# Editing a nanobody against a glycine betaine/proline-binding protein

The target is the glycine betaine/proline transport system substrate-binding protein from Pseudomonadota.

Target sequence: MAADITIITIDLSFHRAATGLVRATLENFGVATRERLAPHEKAFELFRSGEGDLLCSAWLPSSHGIYLDPIAHEVEKLTVLYRPYAFWGVPDYVPAESVGSIWDLAKPGVVSRMNKRIQGIGPGAGISRFSRKVLEQYDLSRHGYAFENGTLDDCVRAYEQAVEAREWAIVPLWQPQFLHETHHIRTLEDPLGLLGGVDDATLVARKDRLGTLPAAAVEALRTLRPGNGMISSIDYLISRQGRDPVDAAREVGAF

Starting nanobody, numbered sequentially like the target: QVQLVESGGGLVQTGGSLRLSCAASGRGFRIIAMGWFRQAPGKEREFVSSIWWDGGLIFYANSVKGRFTISRDNAKNTVYLQMNSLKAEDTAVYYCAAKVVSPGSTRLRDYKIYWGQGTQVTVSS

In silico complex, binder last:
């Protein structure tokens, strides 16, 4: 029986973009694949329980390391697909001399103008956990700033609506992400370093499942390194053009 | 500016093999990917295969999977296409392509695609 590989995908569009590439790669070797989508915490629970052969993708060590540590000895890190990082951003029309760092958010002229509702994504995401620490350690809550969890669509829509209205707004975001294809988002400096550093977006496999794959397929996965830009381009096709992730990956790969 | 020099085309019988190569030369460029396209008489140019320079990610058109193998030599800025089990339908002009970032580019979407002159591959029975 040909291998039937289950890929656990964290249910955000850029993770689905990365899975599209993984599936396209495995299909070149005749490997049948299934995708199972789940939010961050559930995705890692499914993977830890053995309900998936691959997980796409673990942002290590900062964002997702806490979820993988309990089974570190049972998994192999096949490749670093891209090198993501998280940040708080503002539209490029917000003057850098006024708002260059997170510390500047407390300045009276900024407090009076900035939309203080910071719309994030799910509570298990690294950016969401980091953002709550940012509010606390930069003491922003006393100036009226508040962080709200939501969906990726909530986060993206809040930013797009603010830009359309030429408002000052903060987006808790990351690279890679499709919004960068259409918007110039200026990163705020984080002098306390609370938003984490650059992670390794890692394709992880259960060790006991790799033997079921052709050796050439495993080697292809070990060399699969598309980078932030390719993932953002595929993410754009998925999120803004409604493309199937595998088809989107193949289109970007075909020039 | 990038220049692409193809070689290896020719006449071959059905079931035969050919190996194409394409070297990229010039100044001030970084290769993102290289690949092969082909154009048969009266048809539009179609994708054959690509290889991405960082990590070696490979794509094939369905019509060539299992028969063609793309590879690269990063040190020589060269891409190769090993074509096996050739069919009459593979007859075409084969074009090398390179997706590159120029020295002045600050974004991935500012890449440029350069094309070779093409090399004829003819498969006869």
């Amino acid at each position: 029986m040909a291998a039937d590989i289950t890929i656990i995908t964290i249910d955000l569009s850029f993770h689905r973009a990365a899975t599209g590439l993984v599936r396209a790669t495995l299909e070149n070797f005749g490997v049948a694949t299934r995708e199972r989508l789940a939010p961050h915490e559930k995705a890692f629970e499914l993977f830890r329980s053995g309900e998936g052969d691959l997980l796409c993708s673990a942002w290590l060590p900062s964002s997702h390391g806490i979820y993988l540590d309990p089974i570190a000895h049972e998994v192999e890190k096949l490749t670093v697909l891209y090198r993501p990082y998280a940040f708080w951003g503002v539209p490029d029309y917000v003057p850098a001399e006024s708002v260059g760092s997170i510390w500047d958010l407390a300045k009276p002229g900024v407090v009076s103008r900035m939309n203080k509702r910071i719309q994030g994504i799910g509570p298990g995401a690294g950016i969401s956990r980091f953002s709550r620490k940012v509010l606390e350690q930069y003491d922003l809550s006393r100036h009226g700033y508040a962080f709200e969890n939501g969906t990726l669509d909530d986060c993206v829509r809040a930013y797009e609506q603010a830009v359309e209205a030429r408002e000052w707004a903060i987006v808790p975001l990351w690279q890679p992400q499709f919004l960068h294809e259409t918007h110039h988002i200026r990163t705020l400096e984080d002098p306390l370093g609370l938003l984490g550093g650059v992670d390794d977006a890692t394709l992880v496999a259960r060790k006991d499942r790799l033997g079921t794959l052709p050796a050439a397929a495993v080697e292809a996965l070990r060399t699969l390194r598309p980078g932030n830009g390719m993932i953002s381009s595929i993410d754009y096709l998925i999120s803004r053009q409604g493309r199937d992730p595998v088809d989107a990956a193949r289109e970007v790969g075909a020039f | 500016q990038v220049q692409l020099v193809e070689s290896g085309g020719g006449l071959v019988q059905t079931g035969g093999s050919l190996r194409l190569s394409c070297a990229a030369s010039g100044r001030g460029f970084r290769i993102i990917a290289m690949g092969w396209f082909r154009q048969a008489p009266g048809k539009e140019r179609e994708f054959v295969s690509s290889i991405w320079w960082d990590g070696g990610l490979i794509f094939y058109a369905n019509s060539v999977k299992g028969r063609f193998t793309i590879s690269r030599d990063n040190a020589k800025n060269t891409v190769y296409l090993q074509m096996n089990s050739l069919k009459a339908e593979d007859t075409a002009v084969y074009y090398c392509a390179a997706k590159v970032v120029s020295p002045g580019s600050t974004r991935l979407r500012d890449y440029k695609i350069y094309w070779g002159q093409g090399t004829q591959v003819t498969v006869s029975s």

All structures and binding outcomes here come from computation, and none has been measured.

## Trial 1: G55F

Problem: What does G55F, which adds an aromatic ring to the binder's CDR2 loop, do to binding?

Solution: Predicted binding is about the same, so the starting design remains the baseline. G55 only grazes target T223 and R225, whereas F55 rests against target R225 and P226. Extra contact alone does not guarantee a gain.

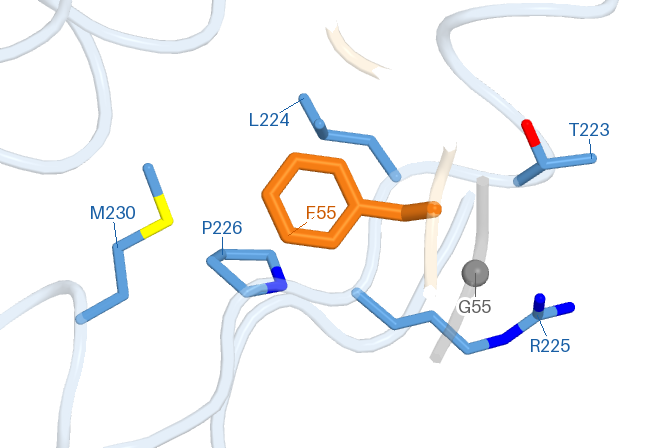
G55F beside target T223, R225 and P226, with the old residue in gray, the new side chain in orange and target residues in blue. These views use one predicted model apiece and draw its polar contacts as dashes; only those that persist from model to model count as bonds in the text.

## Trial 2: W52I and F59W

Problem: What happens when W52I shrinks one CDR2 side chain and F59W enlarges another?

Solution: The pair scores below the baseline. W52 lies against target M230, V252 and G253 and hydrogen-bonds to the G253 backbone, while F59 covers target L21, M230, R250 and G253. The variant cannot be placed reliably. Isoleucine lacks tryptophan's broad ring and side-chain hydrogen-bond donor, but either edit could be responsible.

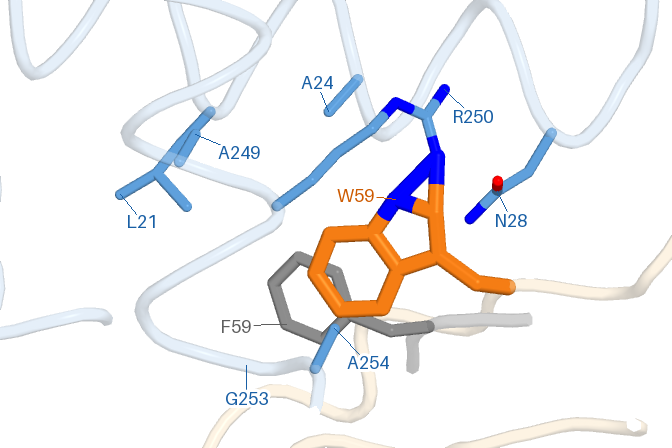
F59W among target L21, R250 and G253.

## Trial 3: F59L and R107S

Problem: How does the binder fare with F59L in CDR2 and R107S in CDR3?

Solution: Together they are predicted to diminish binding. In the baseline, F59 sits on the target patch around L21, and R107 touches and hydrogen-bonds to target H184. The smaller replacements may fall short of these partners, though the variant's pose is uncertain.

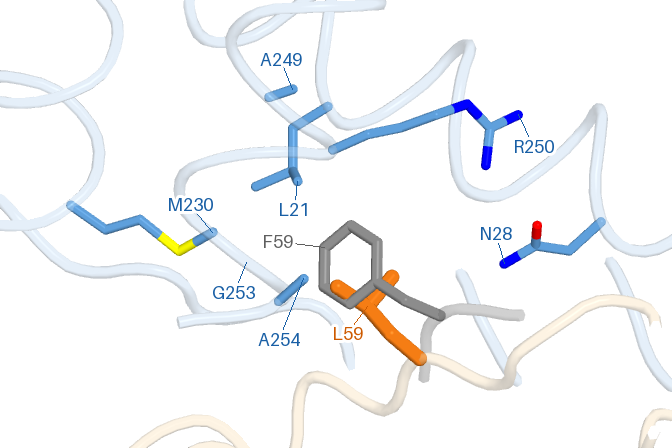
F59L near target L21, M230, R250 and G253.

## Trial 4: G35D

Problem: What is the effect of G35D, which puts an acid at the end of CDR1?

Solution: The predicted effect is negative. G35 just brushes target F255, and no dependable pose emerges with D35. A charged group may be costly to bury beside that nonpolar ring.

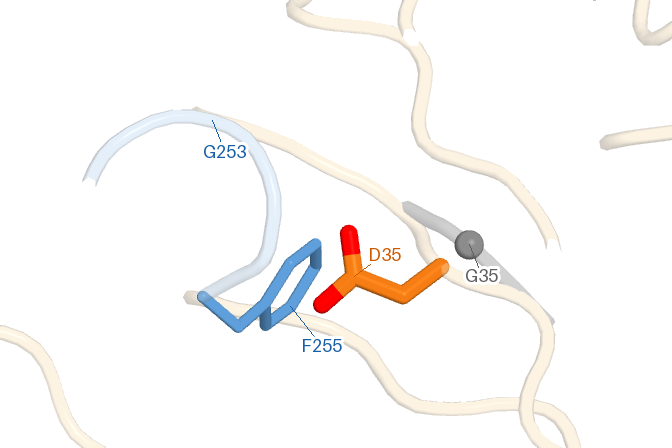
G35D laid onto the baseline pose, with target G253 and F255.

## Trial 5: W52D

Problem: What follows when W52D trades a CDR2 aromatic for a short acid?

Solution: By the model, this variant is less likely to bind, and its position on the target is unclear. Aspartate probably cannot replace the ring's cover of target M230, V252 and G253, and its charged side chain cannot donate a hydrogen bond.

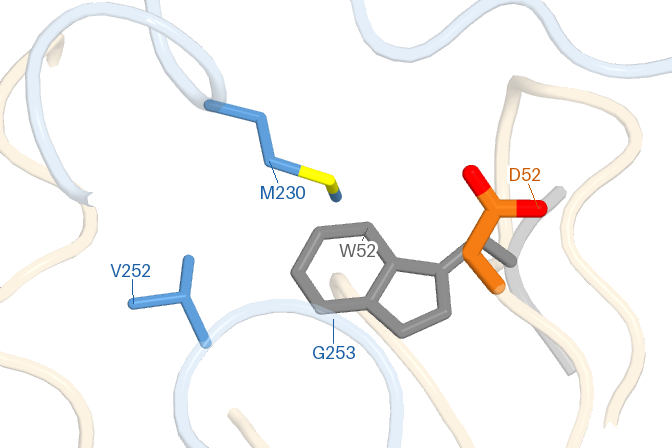
W52D with target M230, V252 and G253.

## Trial 6: I58K and I113T

Problem: How do two polar substitutions, I58K in CDR2 and I113T in CDR3, affect the design?

Solution: The modelled interface deteriorates, leaving no trustworthy pose. I58 only skims target N28, while I113 leans on target F255. Threonine would offer that ring less nonpolar surface, but the new lysine could also contribute.

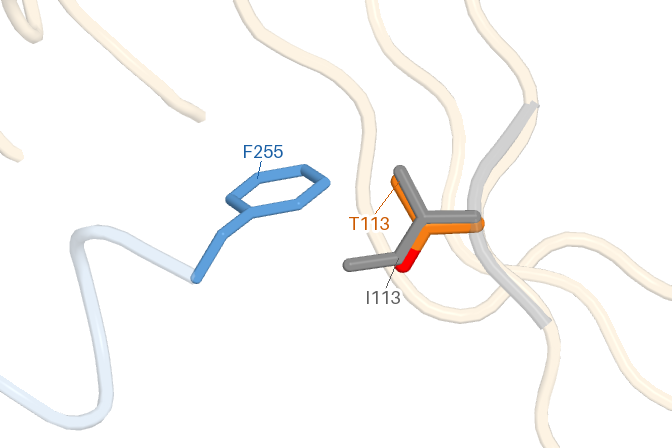
I113T superimposed on the baseline pose, beside target F255.

## Trial 7: G55S and G56P

Problem: What comes of replacing neighbouring CDR2 glycines through G55S and G56P?

Solution: The variant scores below the baseline and has no clear placement. G55 lightly touches target T223 and R225, and G56 has no lasting partner, so contacts explain little. The edits may restrict backbone shapes that the loop needs.

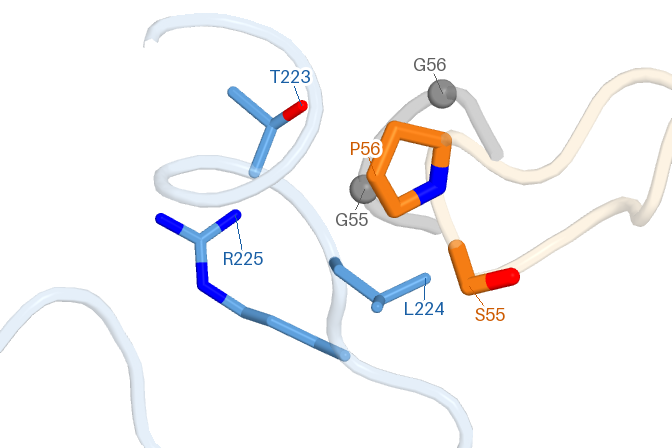
G55S and G56P near target T223, L224 and R225.

## Trial 8: A98E

Problem: What does A98E do by putting an acid at the base of CDR3?

Solution: It is predicted to boost binding greatly and becomes the baseline. A98 grazes target F255, while E98 has no steady partner on the target. Elsewhere, G55 gains a backbone-to-backbone hydrogen bond with target R225, L57 reaches target P226, and F59 loses touch with target M230. The benefit seems indirect, perhaps from a change in how the loops sit.

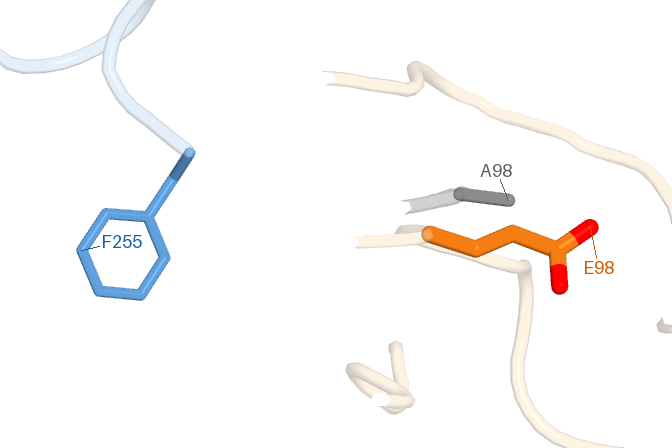
A98E shown with target F255.

## Trial 9: M34Y and R109V

Problem: With A98E carried forward, how do M34Y in CDR1 and R109V in CDR3 fare?

Solution: The predicted effect is strongly negative, and the pose becomes uncertain. M34 has no consistent target contact, and R109 only brushes target H180, E181 and H184. Valine removes a positive charge near that glutamate, but this pair cannot show whether that matters.

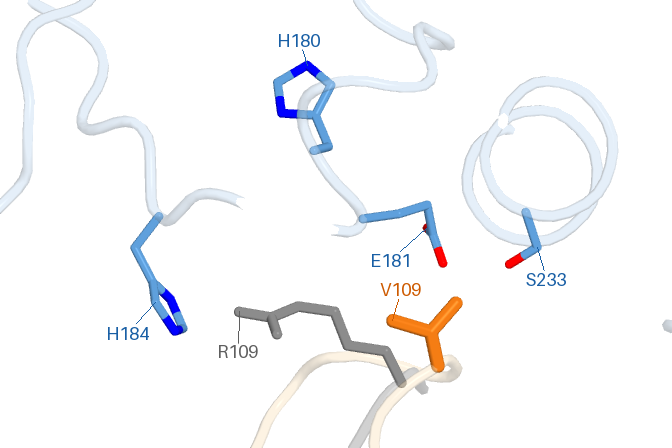
R109V laid onto the baseline pose, near target H180, E181 and H184.

## Trial 10: M34Y

Problem: What does the CDR1 edit M34Y do alone?

Solution: It scores far below the baseline, so it can cause a large drop without R109V. M34 has no steady target contact to lose, and the variant cannot be placed with confidence. The contacts leave the result unexplained.

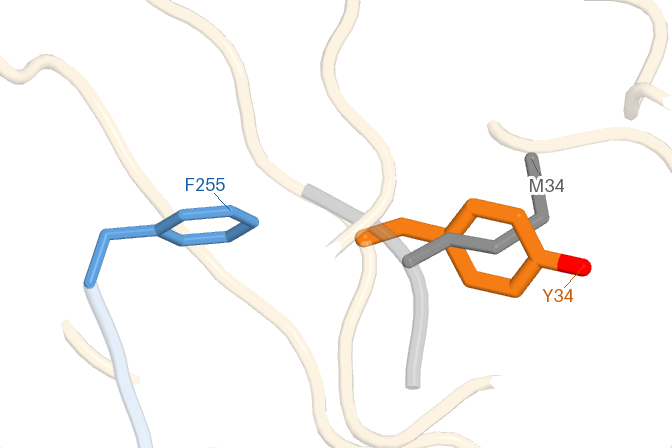
M34Y shown with target F255.

## Trial 11: M34Y and G55M

Problem: What happens when M34Y in CDR1 is paired with G55M in CDR2?

Solution: The modelled interface improves greatly, and both edits join A98E in the baseline. M55 keeps the backbone hydrogen bond to target R225 and adds packing against target R225, P226 and M230. Y34 merely grazes target F255, while R107 now lies against target E181 and hydrogen-bonds to its backbone.

Only G55M separates this variant from trial 10, so it accounts for the reversal, plausibly because flexible, nonpolar methionine moulds to that patch. Whether Y34 helps or is simply tolerated is unknown. The neutral G55F lacked both E98 and Y34, so it offers no clean comparison.

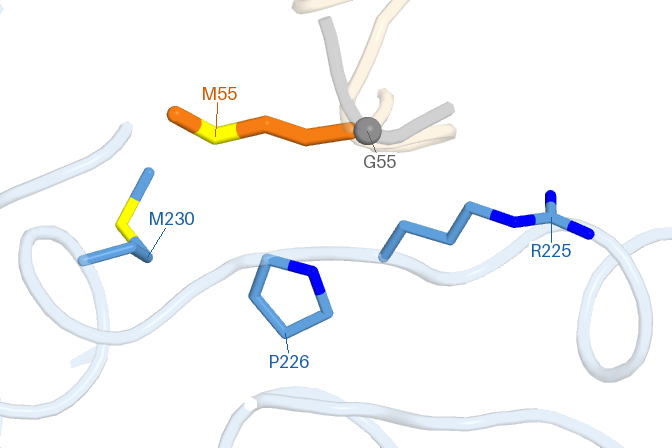
G55M beside target R225, P226 and M230.

## Trial 12: G35P

Problem: How does the baseline respond to G35P, a proline at the end of CDR1?

Solution: The model makes it far less likely to bind. Like glycine, P35 only skims target F255, but binder F37 and W52 both lose their packing on that ring, and R107 loses its hydrogen bond to the target E181 backbone. Since aspartate also fared poorly, this position may have little room for any side chain.

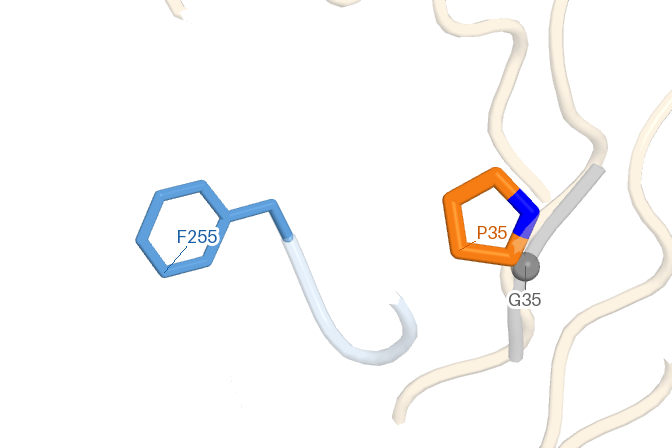
G35P next to target F255.

## Trial 13: S50H and R107S

Problem: What results from combining S50H in CDR2 with R107S in CDR3?

Solution: The modelled interface deteriorates sharply. S50 hydrogen-bonds to the target G253 backbone, whereas H50 presses on target F255. S107 still hydrogen-bonds to target E181, but without arginine's packing.

The pose also shifts. Binder I32 meets target G253, and W52 exchanges target F255 for L21 and A254. F47 leaves target A254, and M55 loses its backbone bond to target R225. Histidine's bulk may displace the binder, although neither edit is tested alone.

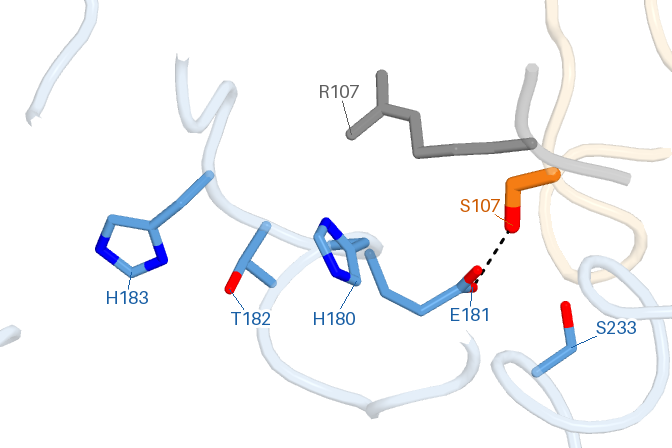
R107S near target H180, E181, T182 and H183.

## Trial 14: A33I and L57Y

Problem: What do two larger side chains, from A33I in CDR1 and L57Y in CDR2, change?

Solution: They are predicted to diminish binding severely, and no reliable pose remains. A33 sits against target F255, and L57 nestles among target L21, L224, P226 and M230. Either replacement could crowd a close fit.

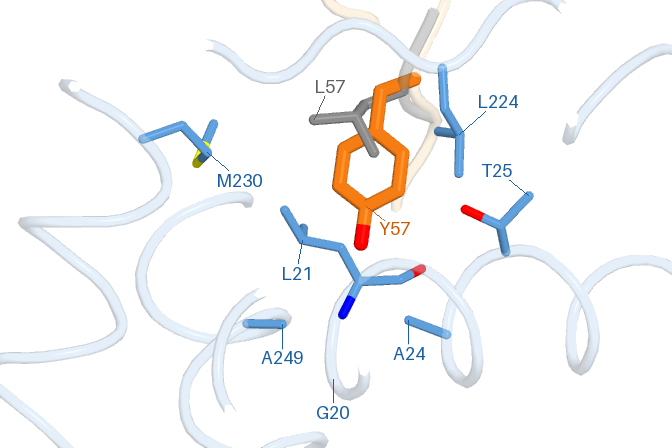
L57Y from the paired variant, laid onto the baseline pose near target L21, L224 and M230.

## Trial 15: L57Y

Problem: How does the CDR2 edit L57Y fare by itself?

Solution: It scores far below the baseline even without A33I, and its placement is unresolved. Leucine suits the nonpolar cluster of target L21, L224, P226 and M230. Tyrosine may be too large there, or may bury its hydroxyl without a partner.

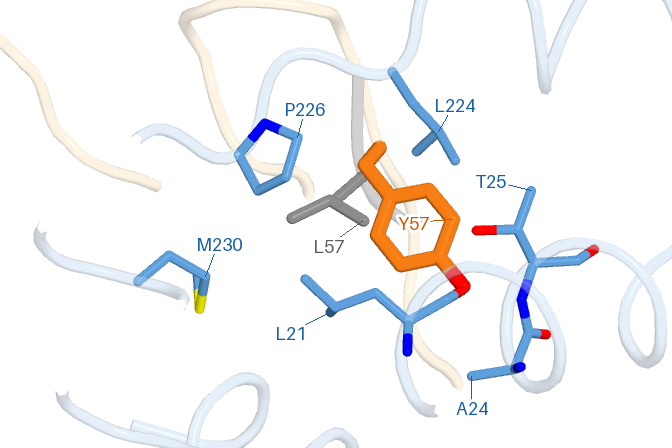
L57Y superimposed on the baseline pose, among target L21, L224, P226 and M230.

## The final design

The best design comes from trial 11 and carries M34Y, G55M and A98E. It scores far above the start, with a confidently predicted interface.

Final sequence: QVQLVESGGGLVQTGGSLRLSCAASGRGFRIIAYGWFRQAPGKEREFVSSIWWDMGLIFYANSVKGRFTISRDNAKNTVYLQMNSLKAEDTAVYYCAEKVVSPGSTRLRDYKIYWGQGTQVTVSS

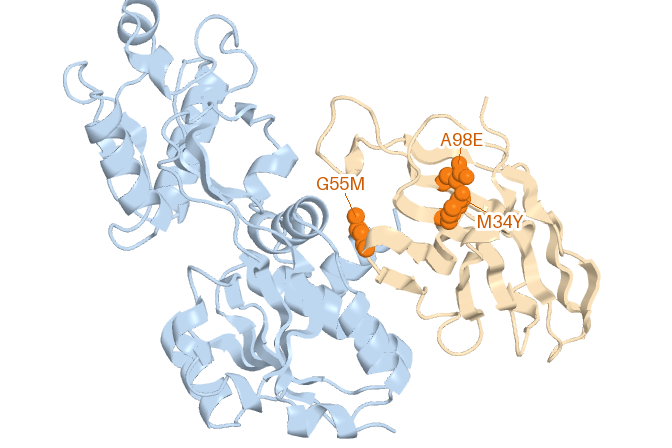
The whole final complex, with the target in pale blue, the binder in pale orange and side chains that differ from the start as orange spheres.

## What this target wants

The predictions favor a largely nonpolar interface. Binder A33, F37, W52, K99 and I113 surround target F255, while M55, L57 and F59 together cover target L21, L224, P226 and M230. The favored design has tryptophan at 52, flexible methionine at 55, compact leucine at 57 and phenylalanine at 59, though position 59 was only edited in pairs.

Its modelled hydrogen bonds mostly reach the target's backbone: binder S50 and W52 to G253, M55 to R225, and R107 and R109 to E181. That suggests keeping a small polar residue at 50 and long donors at 107 and 109. Glutamate at 98 is strongly favored despite having no steady target contact.

The predictions argue against aspartate or proline in place of binder G35, aspartate at 52, tyrosine at 57, and the G55S and G56P pair. They support Y34 only alongside M55.